The ribosomal subunit interface protein presents an antibody with two kinds of chemistry side by side. A helix carries long, mostly basic side chains, while the neighbouring strands mix exposed backbone, methionines and charges of both signs. A binder has to cover both surfaces while compensating the polar groups it takes out of water.

Target sequence: MINGTITVGSAHLELGASFRDQAQRRIQDAANKYLGNLVTASVHVAREGGDFRCSVNMQMSGQGMMSAEALGESVPRAFRAALNKVEKQLRRTKRLQREDRAHQPDRIITA

Starting antibody Fv: VH: QVQLVQSGAEVKKPGASVKVSCKAFGYTFRYSAIHWVRQAPGQGLEWVGWILIGDDDTNYAQKFQGRVTMTRDTSISTAYMELSRLRSDDTAVYYCARSKYGKPQLDIWGQGTMVTVSS VL: DIQMTQSPSSVSASVGDRVTIACRASESVAKFLNWYQQRPGKAPQLLIYAASKLQSGVPSRFSGSGSGTDFTLTINSLQPEDFATYYCQQVFFIRFTFGGGTKLEIK

Structure prediction before any mutation:
Amino acid sequence: MINGTITVGSAHLELGASFRDQAQRRIQDAANKYLGNLVTASVHVAREGGDFRCSVNMQMSGQGMMSAEALGESVPRAFRAALNKVEKQLRRTKRLQREDRAHQPDRIITA
Amino acid sequence: QVQLVQSGAEVKKPGASVKVSCKAFGYTFRYSAIHWVRQAPGQGLEWVGWILIGDDDTNYAQKFQGRVTMTRDTSISTAYMELSRLRSDDTAVYYCARSKYGKPQLDIWGQGTMVTVSS
Amino acid sequence: DIQMTQSPSSVSASVGDRVTIACRASESVAKFLNWYQQRPGKAPQLLIYAASKLQSGVPSRFSGSGSGTDFTLTINSLQPEDFATYYCQQVFFIRFTFGGGTKLEIK
């Protein structure tokens, strides 16, 4: 049982129960897949021009906060694009933890 | 010591572009983000955008979309902000500031670069 | 974008006073709120992150509190070096936004 709080909201836009449920499940799945301990997350959707803008924010215990936004032709597409960006950050964080050495944070000059 | 050192002051005419550099010292550049924050004379702080150095991913404040480009060169630990189609109300000090990956607070700031736009 | 409203816009106080500065977000930002100090002619410096955590090297007379939409920075026993402008910043929603600033002046 995952105890993180996931908020799904919008600005001047109605979101269906099906989308809200999908967003909650996919965020929890991402948390479980990469880091495991979701503290809180939010999804926020607004119209932007002829598209929708979606931001996804996920706070993971011990890992800090990952945030991204994306545009899409529909709410679900905008959400999936934003979540894909957050998942990229989650994967990078896991890779960096493997590669990072605590006594050498000031020595790396090049990528 | 950890620091960010910015390029020198710029004077530009309306319609021109400016490119400000921000060189990082003493920490792992690719595991950070560089934010750009500006401050017009006598005014408050305004977030311009950020670049995630390791991902080369950017986000810009809405008012700068289409006029700002943030880049980096990891081989020299340097981030850049280029602002185009300058106008007089772009006159400001432009700061770069670092956040560590996953920790979105600006814990190290550059000294600022004054950009003056005048006809 | 999330609006961040600071109050007051300025405050006059004496050395030794206790000063409280407020910051309100237009939507909940959980505890993802930072406070910065900017002395005249200088770059800003981080004071507080995650609403209430002191940055390394910041004197204990500074404290932060709040969550959601309402946040407070408190300075106990004001010192001469504390006369500066203070900014809050939300960092929960991308396109991070600053408050308008609160200028703290010597009375």
């Amino acid at each position: 049982m995952i105890n993180g709080t996931i908020t799904v909201g919008s600005a001047h836009l109605e979101l269906g129960a099906s989308f809200r449920d999908q967003a909650q499940r996919r965020i929890q799945d991402a948390a479980n897949k990469y880091l495991g301990n979701l503290v809180t997350a939010s999804v926020h959707v607004a119209r932007e021009g002829g598209d929708f803008r979606c931001s996804v924010n996920m706070q993971m215990s011990g890992q800090g906060m990952m945030s991204a936004e994306a545009l899409g032709e529909s709410v679900p597409r905008a959400f999936r694009a934003a979540l894909n960006k957050v998942e990229k950050q989650l994967r990078r964080t896991k890779r960096l933890q493997r590669e990072d050495r605590a006594h050498q944070p000031d020595r790396i000059i090049t990528a | 010591q950890v620091q960010l050192v910015q390029s020198g002051a710029e004077v530009k005419k309306p319609g021109a572009s400016v490119k400000v550099s921000c060189k990082a010292f003493g920490y792992t550049f690719r595991y950070s983000a560089i934010h750009w924050v500006r401050q017009a004379p006598g005014q408050g702080l305004e977030w311009v955008g950020w670049i995630l150095i390791g991902d080369d991913d950017t986000n810009y404040a809405q008012k700068f979309q289409g006029r700002v480009t943030m880049t980096r060169d990891t081989s020299i630990s340097t981030a850049y902000m280029e602002l185009s189609r300058l106008r007089s109300d772009d006159t400001a000090v432009y700061y770069c500031a670092r956040s560590k990956y996953g920790k979105p607070q600006l814990d190290i700031w550059g000294q600022g670069t004054m950009v003056t736009v005048s006809s | 974008d999330i609006q961040m409203t600071q109050s007051p816009s300025s405050v006059s106080a004496s050395v030794g006073d206790r000063v409280t500065i407020a910051c309100r977000a237009s939507e909940s930002v959980a505890k993802f709120l930072n406070w910065y100090q900017q002395r005249p002619g200088k770059a800003p410096q981080l004071l507080i992150y995650a609403a209430s955590k002191l940055q390394s090297g910041v004197p204990s007379r500074f404290s932060g509190s709040g969550s959601g939409t309402d946040f407070t920075l408190t300075i106990n026993s004001l010192q001469p070096e504390d006369f500066a402008t203070y900014y809050c910043q939300q960092v929960f929603f991308i396109r991070f936004t600053f408050g308008g600033g609160t200028k703290l002046e010597i009375k």

Every structure and every effect on binding described here is a computed prediction, not a measurement. Numbering runs sequentially along each chain. Antibody residues are marked VH or VL, and unmarked residues belong to the target. Each mutant is built on the current lead, initially the starting design, and its substitutions are kept only if it outranks that lead.

VH Y101L + VL F32W changes a CDR-H3 tyrosine that rests on Arg92 and a CDR-L1 phenylalanine that lies against Gln59 and Met65. Does predicted binding go up, go down or stay flat?

Result: Up, by a wide margin, and this mutant becomes the current lead. VH Leu101 touches Thr93 as well as Arg92, while VL Trp32 adds contact with Gly64 and a hydrogen bond to Gln59. Salt bridges also appear from VH Arg30 to Glu99 and from VH Asp57 to Lys88. The antibody may sit better against the helix, though neither substitution can be credited alone.

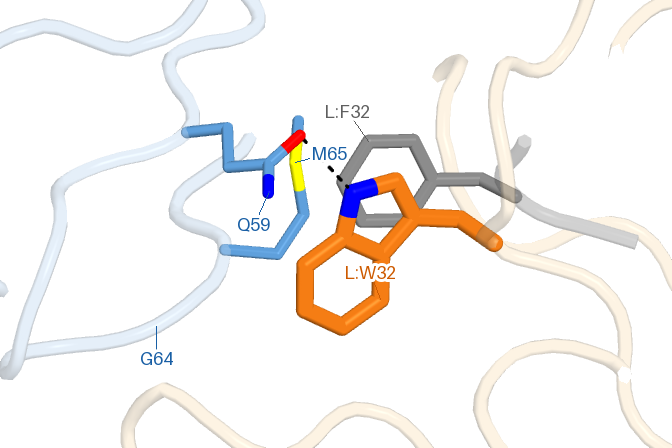
VL F32W is shown with the old side chain in gray, the new one in orange, and target Gln59, Gly64 and Met65 in blue. In every panel, a dashed line is a polar contact in that particular model; the text goes by what most predictions agree on, which may be fewer bonds.

In CDR-L3, VL F93M + VL R95V replaces a ring lying on His44 and an arginine that pairs with Glu48 and Glu69, close to Arg53. Does this bring stronger predicted binding than the current lead's?

Result: No, it weakens greatly, and no reliable binding pose emerges. Valine removes the like-charge encounter with Arg53, but losing the salt bridges probably costs more, and methionine may replace the ring poorly.

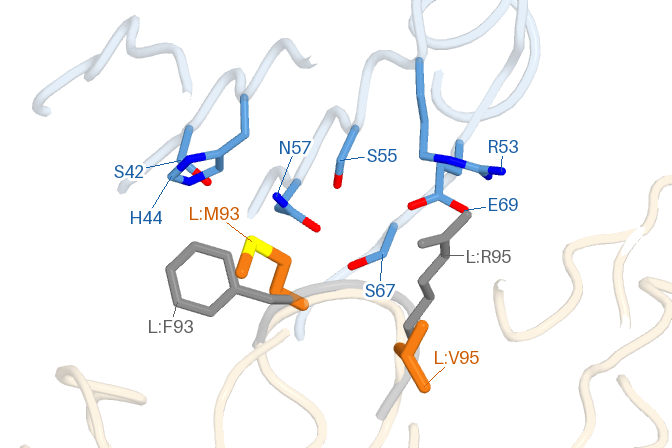
VL F93M + VL R95V appears among target residues including His44, Arg53 and Glu69.

VH L52F + VL W32F enlarges the CDR-H2 leucine touching Gln89 and removes the tryptophan covering Gln59, Gly64 and Met65. Is this mutant predicted to bind more strongly?

Result: No, it appears to bind far more weakly, and its placement is uncertain. The starting design accommodates VL Phe32, so suspicion falls on the bulky ring near Gln89, without proof.

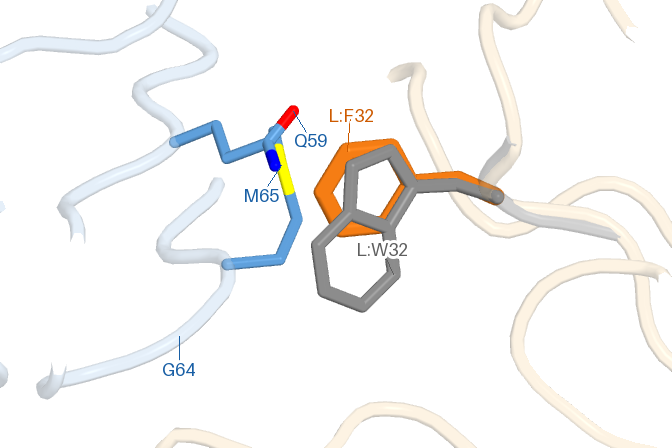
VL W32F is overlaid on the earlier design's pose beside target Gln59, Gly64 and Met65.

VH D55N + VL E27G removes two negative charges. The aspartate lies against Lys88 and forms a salt bridge with Arg92, whereas the glutamate only grazes His44. Is computed binding up, down or flat?

Result: Down sharply, with no dependable model of the complex. Asparagine keeps roughly the shape of aspartate, so the missing charge opposite the basic helix is a plausible cause.

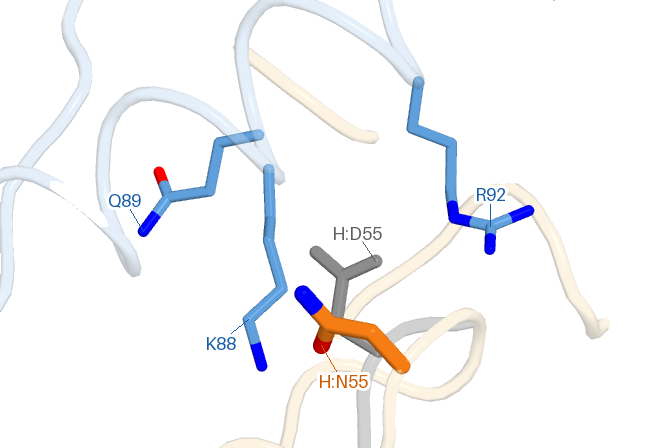
VH D55N is superimposed on the earlier pose near target Lys88, Gln89 and Arg92.

VH T58N + VL W32S alters a threonine that brushes Lys85 and shrinks the tryptophan hydrogen-bonded to Gln59. Is stronger binding than the current lead's expected?

Result: No, predicted binding is about the same, and the lead is retained. VH Asn58 makes no lasting contact, VL Ser32 scarcely reaches Gln59 and Met65, and VH Asp57 switches its salt bridge from Lys88 to Lys85. A large ring at VL position 32 thus seems dispensable, unless the other substitution compensates.

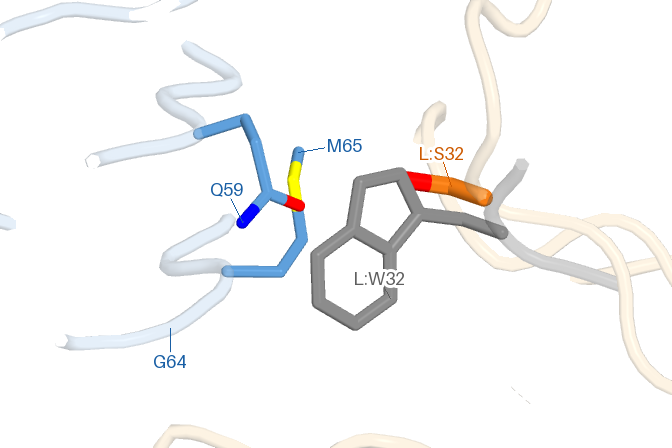
VL W32S is drawn with target Gln59, Gly64 and Met65.

VH D57T + VL W32F replaces the aspartate that touches Lys85 and pairs with Lys88, along with the tryptophan over Gln59 and Met65. Is tighter binding predicted?

Result: No, it is predicted to be much weaker, and the antibody finds no convincing position. Since even serine can be tolerated at VL position 32, the lost acid is the likelier explanation.

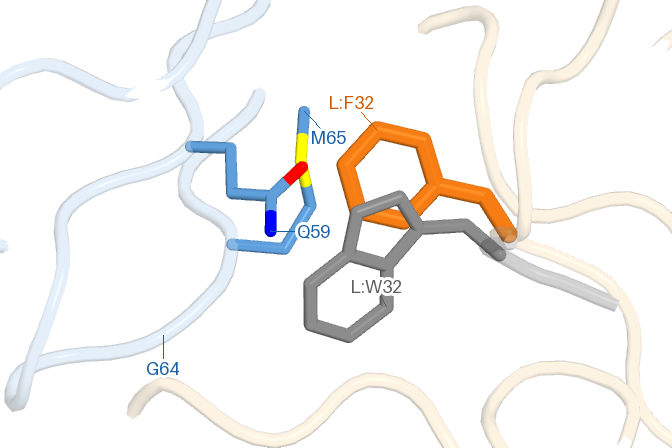
VL W32F is laid onto the earlier pose, facing target Gln59, Gly64 and Met65.

VH D55W + VH P104F puts aromatic rings in place of the aspartate paired with Arg92 and the CDR-H3 proline resting on Met65. Up, down or flat: what happens to modelled binding?

Result: Down steeply, with no trustworthy pose. Tryptophan cannot supply the salt bridge, and removing proline may also loosen the loop.

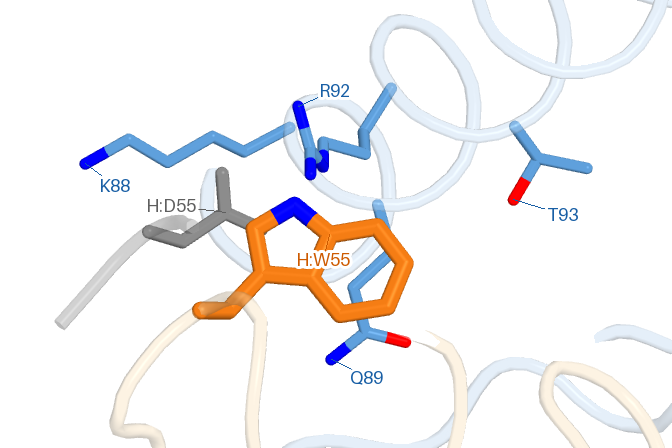
VH D55W is shown with target Lys88, Gln89, Arg92 and Thr93.

VH Y31Q + VH D57L replaces a CDR-H1 tyrosine, which lies along Arg92 and Leu96 and hydrogen-bonds to Glu99, and the aspartate paired with Lys88. Does predicted binding surpass that of the current lead?

Result: No, it falls far short, and the modelled complex is unreliable. Glutamine lacks the ring's broad face and leucine offers lysine no counter-charge, so both could loosen the hold on the helix.

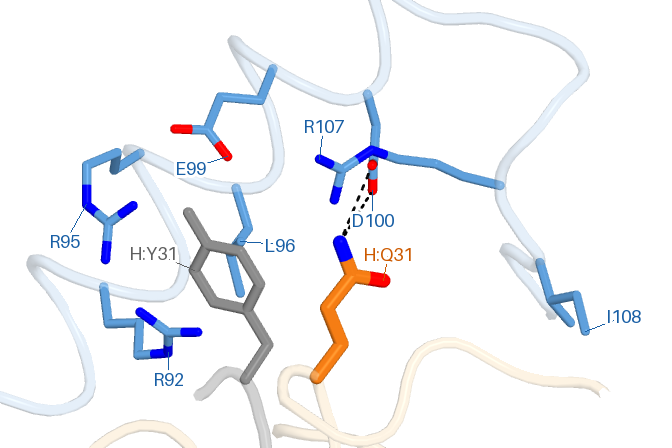
VH Y31Q appears with target residues including Arg92, Arg95, Leu96 and Glu99.

VH L52I + VL F96W makes conservative substitutions at the leucine against Gln89 and the phenylalanine against Ser67. Is the mutant expected to bind more strongly?

Result: No, far weaker binding is expected, and its geometry is unresolved. Both side chains stay hydrophobic, which suggests a problem of shape: isoleucine branches closer to the backbone, and tryptophan needs more room.

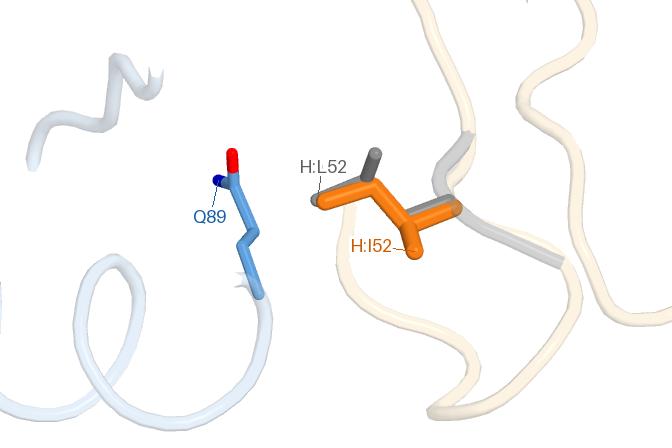
VH L52I is placed on the earlier pose next to target Gln89.

VH Y31E + VL F92Y changes two rings. The tyrosine hydrogen-bonds to Glu99; the phenylalanine contacts Thr40, Ser42 and Met65, with a backbone hydrogen bond to Ser67. Does computed binding move up, move down or stay flat?

Result: Down heavily, with no clear pose. Glutamate could be repelled by Glu99, and the added VL hydroxyl may lack room or a partner.

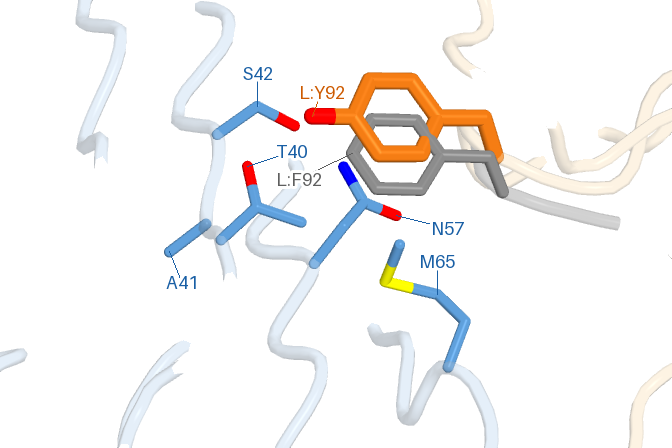
VL F92Y is drawn with target Thr40, Ala41, Ser42, Asn57 and Met65.

VH W50Y + VH G54E alters a tryptophan that skims Ser67 and Gln89 and a glycine whose backbone hydrogen-bonds to Arg92. Does this strengthen predicted binding over the current lead's?

Result: No, it weakens markedly, and the antibody cannot be placed with confidence. Although an acid might suit Arg92, this turn may need the backbone angles or small size of glycine.

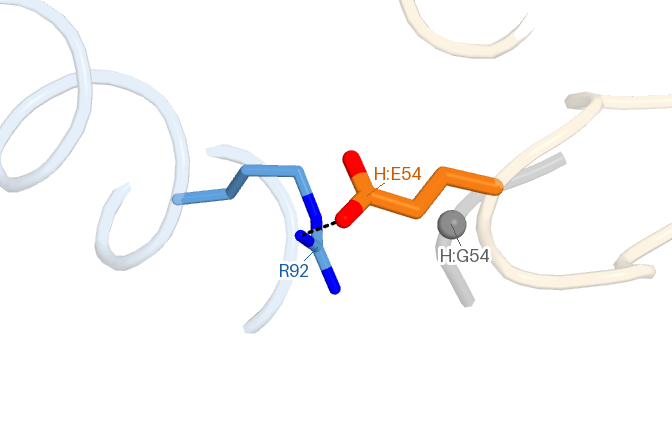
VH G54E is shown beside target Arg92.

VH G102N + VL R95Y replaces the CDR-H3 glycine that bonds backbone to backbone with Met65 and the arginine bridging Glu48 and Glu69. Is this mutant predicted to bind more tightly?

Result: No, it appears much weaker. VH Asn102 bonds to the Gly64 backbone instead, hydrogen-bonds to Gln63 and touches Thr93, while VL Tyr95 rests on Glu69 without a salt bridge. VH Pro104 leaves Met65, and VH Arg30 loses Glu99. The new contacts apparently cannot repay the lost charge pairs and the shifted loop.

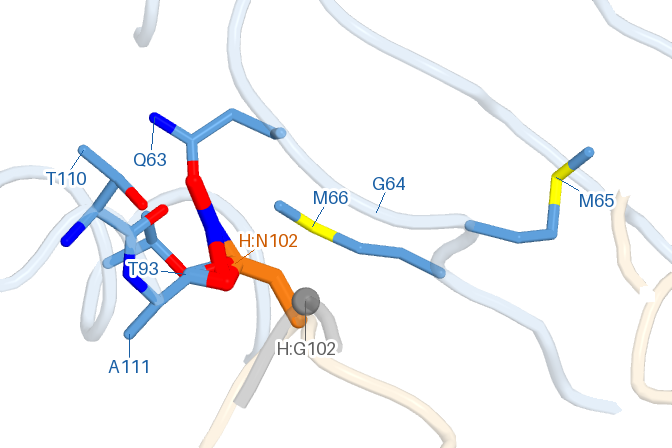
VH G102N appears among target residues including Gln63, Gly64, Met65 and Thr93.

VH G102L + VL F93P changes the glycine bonded to Met65 and the phenylalanine on His44. Is modelled binding up, down or flat?

Result: Down a long way, with no credible pose. Leucine may crowd the approach to the strand, while proline removes the ring and could distort CDR-L3.

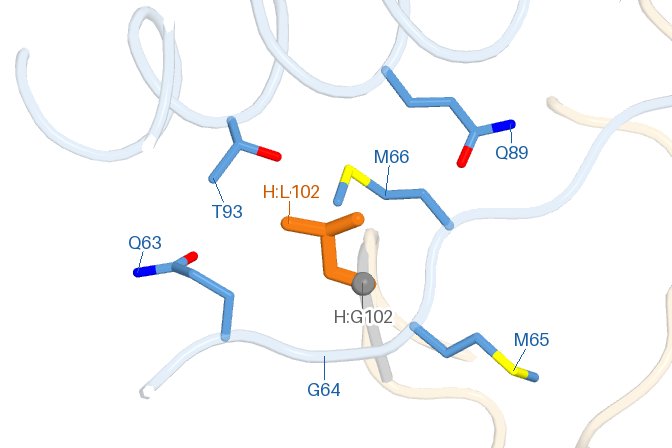
VH G102L is drawn with target residues including Gly64, Met65, Gln89 and Thr93.

VH Y31F + VL F93Y takes a hydroxyl from the ring bonded to Glu99 and adds one to the ring on His44. Does stronger predicted binding follow?

Result: No, it is far weaker than the current lead's. VH Phe31 still lies on Arg92, Leu96 and Glu99 but loses the hydrogen bond, and VL Tyr93 still touches His44. The missing bond is a plausible cost, though the new hydroxyl may also contribute.

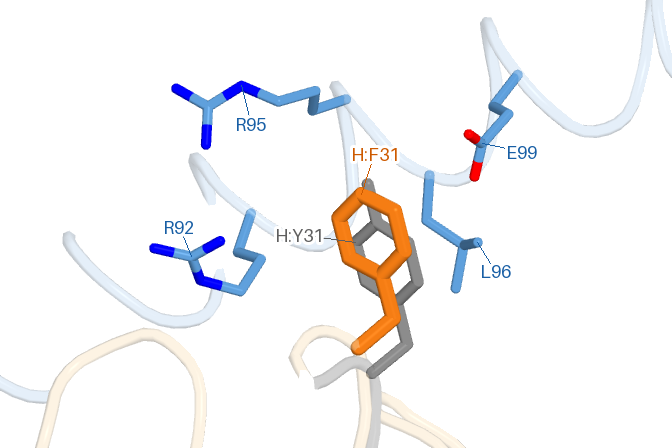
VH Y31F is shown with target Arg92, Arg95, Leu96 and Glu99.

VH L52G + VL F93Y removes the side chain touching Gln89 and again adds a hydroxyl to the ring on His44. Is the mutant computed to bind more strongly?

Result: No, it appears to bind far more weakly. VH Gly52 has no stable contact, and VL Tyr93 stays on His44. VL Phe92 gains a backbone hydrogen bond to Asn57, but VH Arg30 loses Glu99 and VH Tyr31 leaves Arg92. The leucine may help seat VH on the helix, although VL Tyr93, shared with the previous mutant, remains suspect.

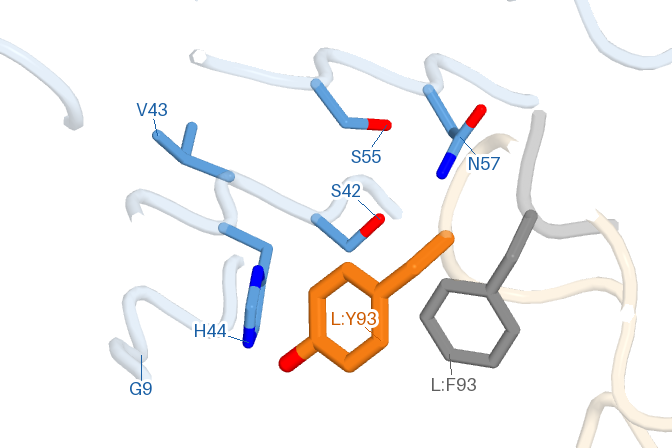
VL F93Y appears with target residues including Ser42, His44, Ser55 and Asn57.

VH R30T + VH D57N neutralises an arginine that pairs with Glu99 near Arg92, and the aspartate that pairs with Lys88. Up, down or flat: where does predicted binding go?

Result: Down substantially, leaving the pose in doubt. Giving up both salt bridges probably outweighs any relief of repulsion from Arg92.

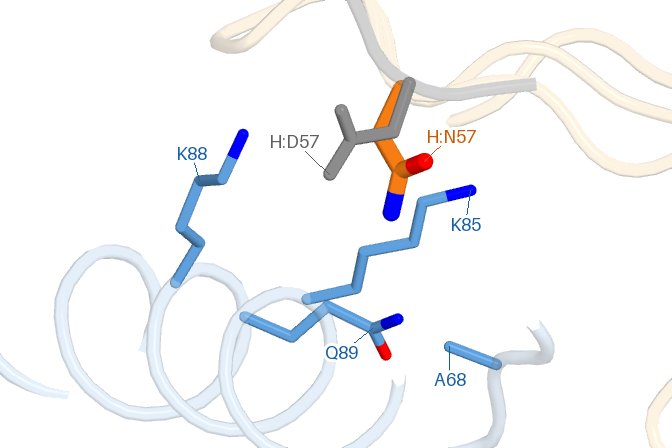
VH D57N is overlaid on the earlier pose with target Ala68, Lys85, Lys88 and Gln89.

VL A30S + VL I94P changes an alanine with no persistent target contact and an isoleucine that lies across Ser67, Ala68 and Glu69, its backbone hydrogen-bonded to Asn57. Does this bring stronger predicted binding than the current lead's?

Result: Yes, stronger binding is predicted, and this mutant becomes the current lead. VL Pro94 covers the same stretch and also reaches Ser55, while VL Ser30 remains off the interface. VH Asn59 gains a hydrogen bond to Glu69, and VL Phe92 bonds to Asn57 through its backbone while leaving Ser42 and Met65. VL Trp32 loses its hydrogen bond to Gln59. Proline may hold CDR-L3 in a shape suited to the strands, though its effect is not isolated.

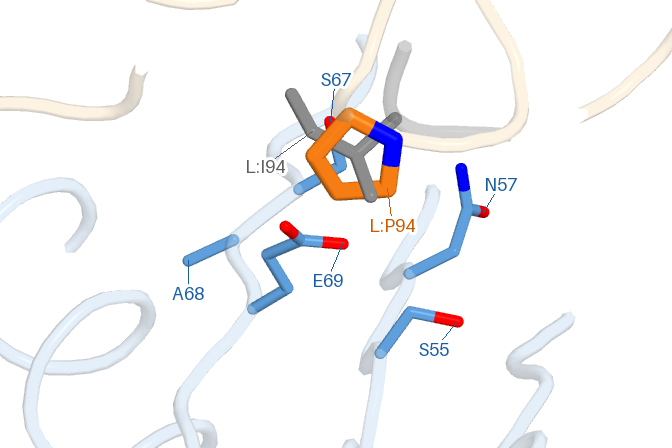
VL I94P is drawn with target Ser55, Asn57, Ser67, Ala68 and Glu69.

VH G102V + VL F92Y replaces the glycine bonded to Met65 and the phenylalanine now lying on Asn57. Is tighter binding expected?

Result: No, much weaker binding is expected, with no well-defined pose. Each position has now fared badly with different partner substitutions, suggesting that neither has room for extra atoms.

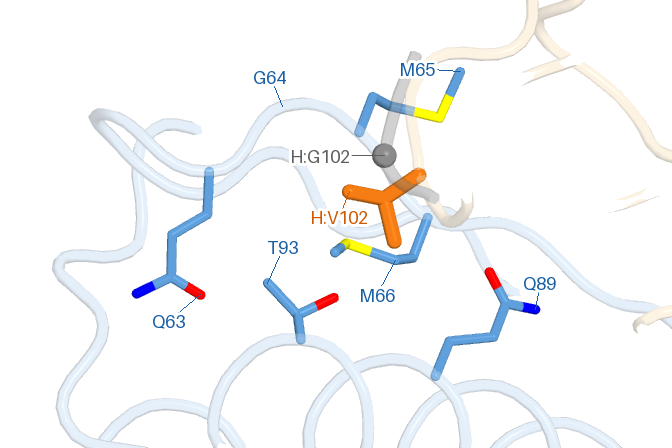
VH G102V is laid onto the earlier pose near target residues including Gly64, Met65 and Thr93.

The best design overall carries VH Y101L + VL A30S + VL F32W + VL I94P. It is predicted to bind far better than the start, with a confidently modelled interface.

Final antibody Fv: VH: QVQLVQSGAEVKKPGASVKVSCKAFGYTFRYSAIHWVRQAPGQGLEWVGWILIGDDDTNYAQKFQGRVTMTRDTSISTAYMELSRLRSDDTAVYYCARSKLGKPQLDIWGQGTMVTVSS VL: DIQMTQSPSSVSASVGDRVTIACRASESVSKWLNWYQQRPGKAPQLLIYAASKLQSGVPSRFSGSGSGTDFTLTINSLQPEDFATYYCQQVFFPRFTFGGGTKLEIK

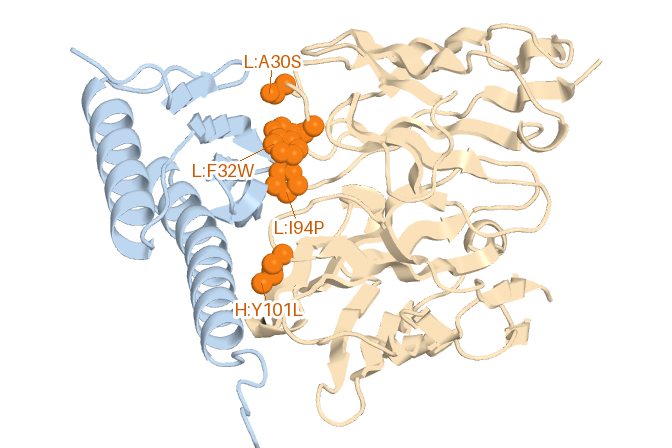
The whole final complex is shown with the target in pale blue, the antibody in pale orange, and side chains that differ from the start as orange spheres.

Along the helix, the predictions favor aspartates at VH 55 and 57 facing Arg92 and Lys88, with VH Arg30 and VH Tyr31 engaging Glu99. Leucines at VH 52 and 101 cover Gln89 and Arg92, and glycines at VH 54 and 102 bring backbone close enough to bond with Arg92 and Met65. On the strands, they favor phenylalanines at VL 92 and 93, proline at VL 94, and arginine at VL 95 for Glu48 and Glu69. VL 32 carries tryptophan but seems less demanding.

Because the substitutions come in pairs, each preference is an inference. Together the predictions argue against neutralising the salt bridges, adding side chains to the interface glycines, reshaping VH Leu52, or treating phenylalanine and tyrosine as interchangeable.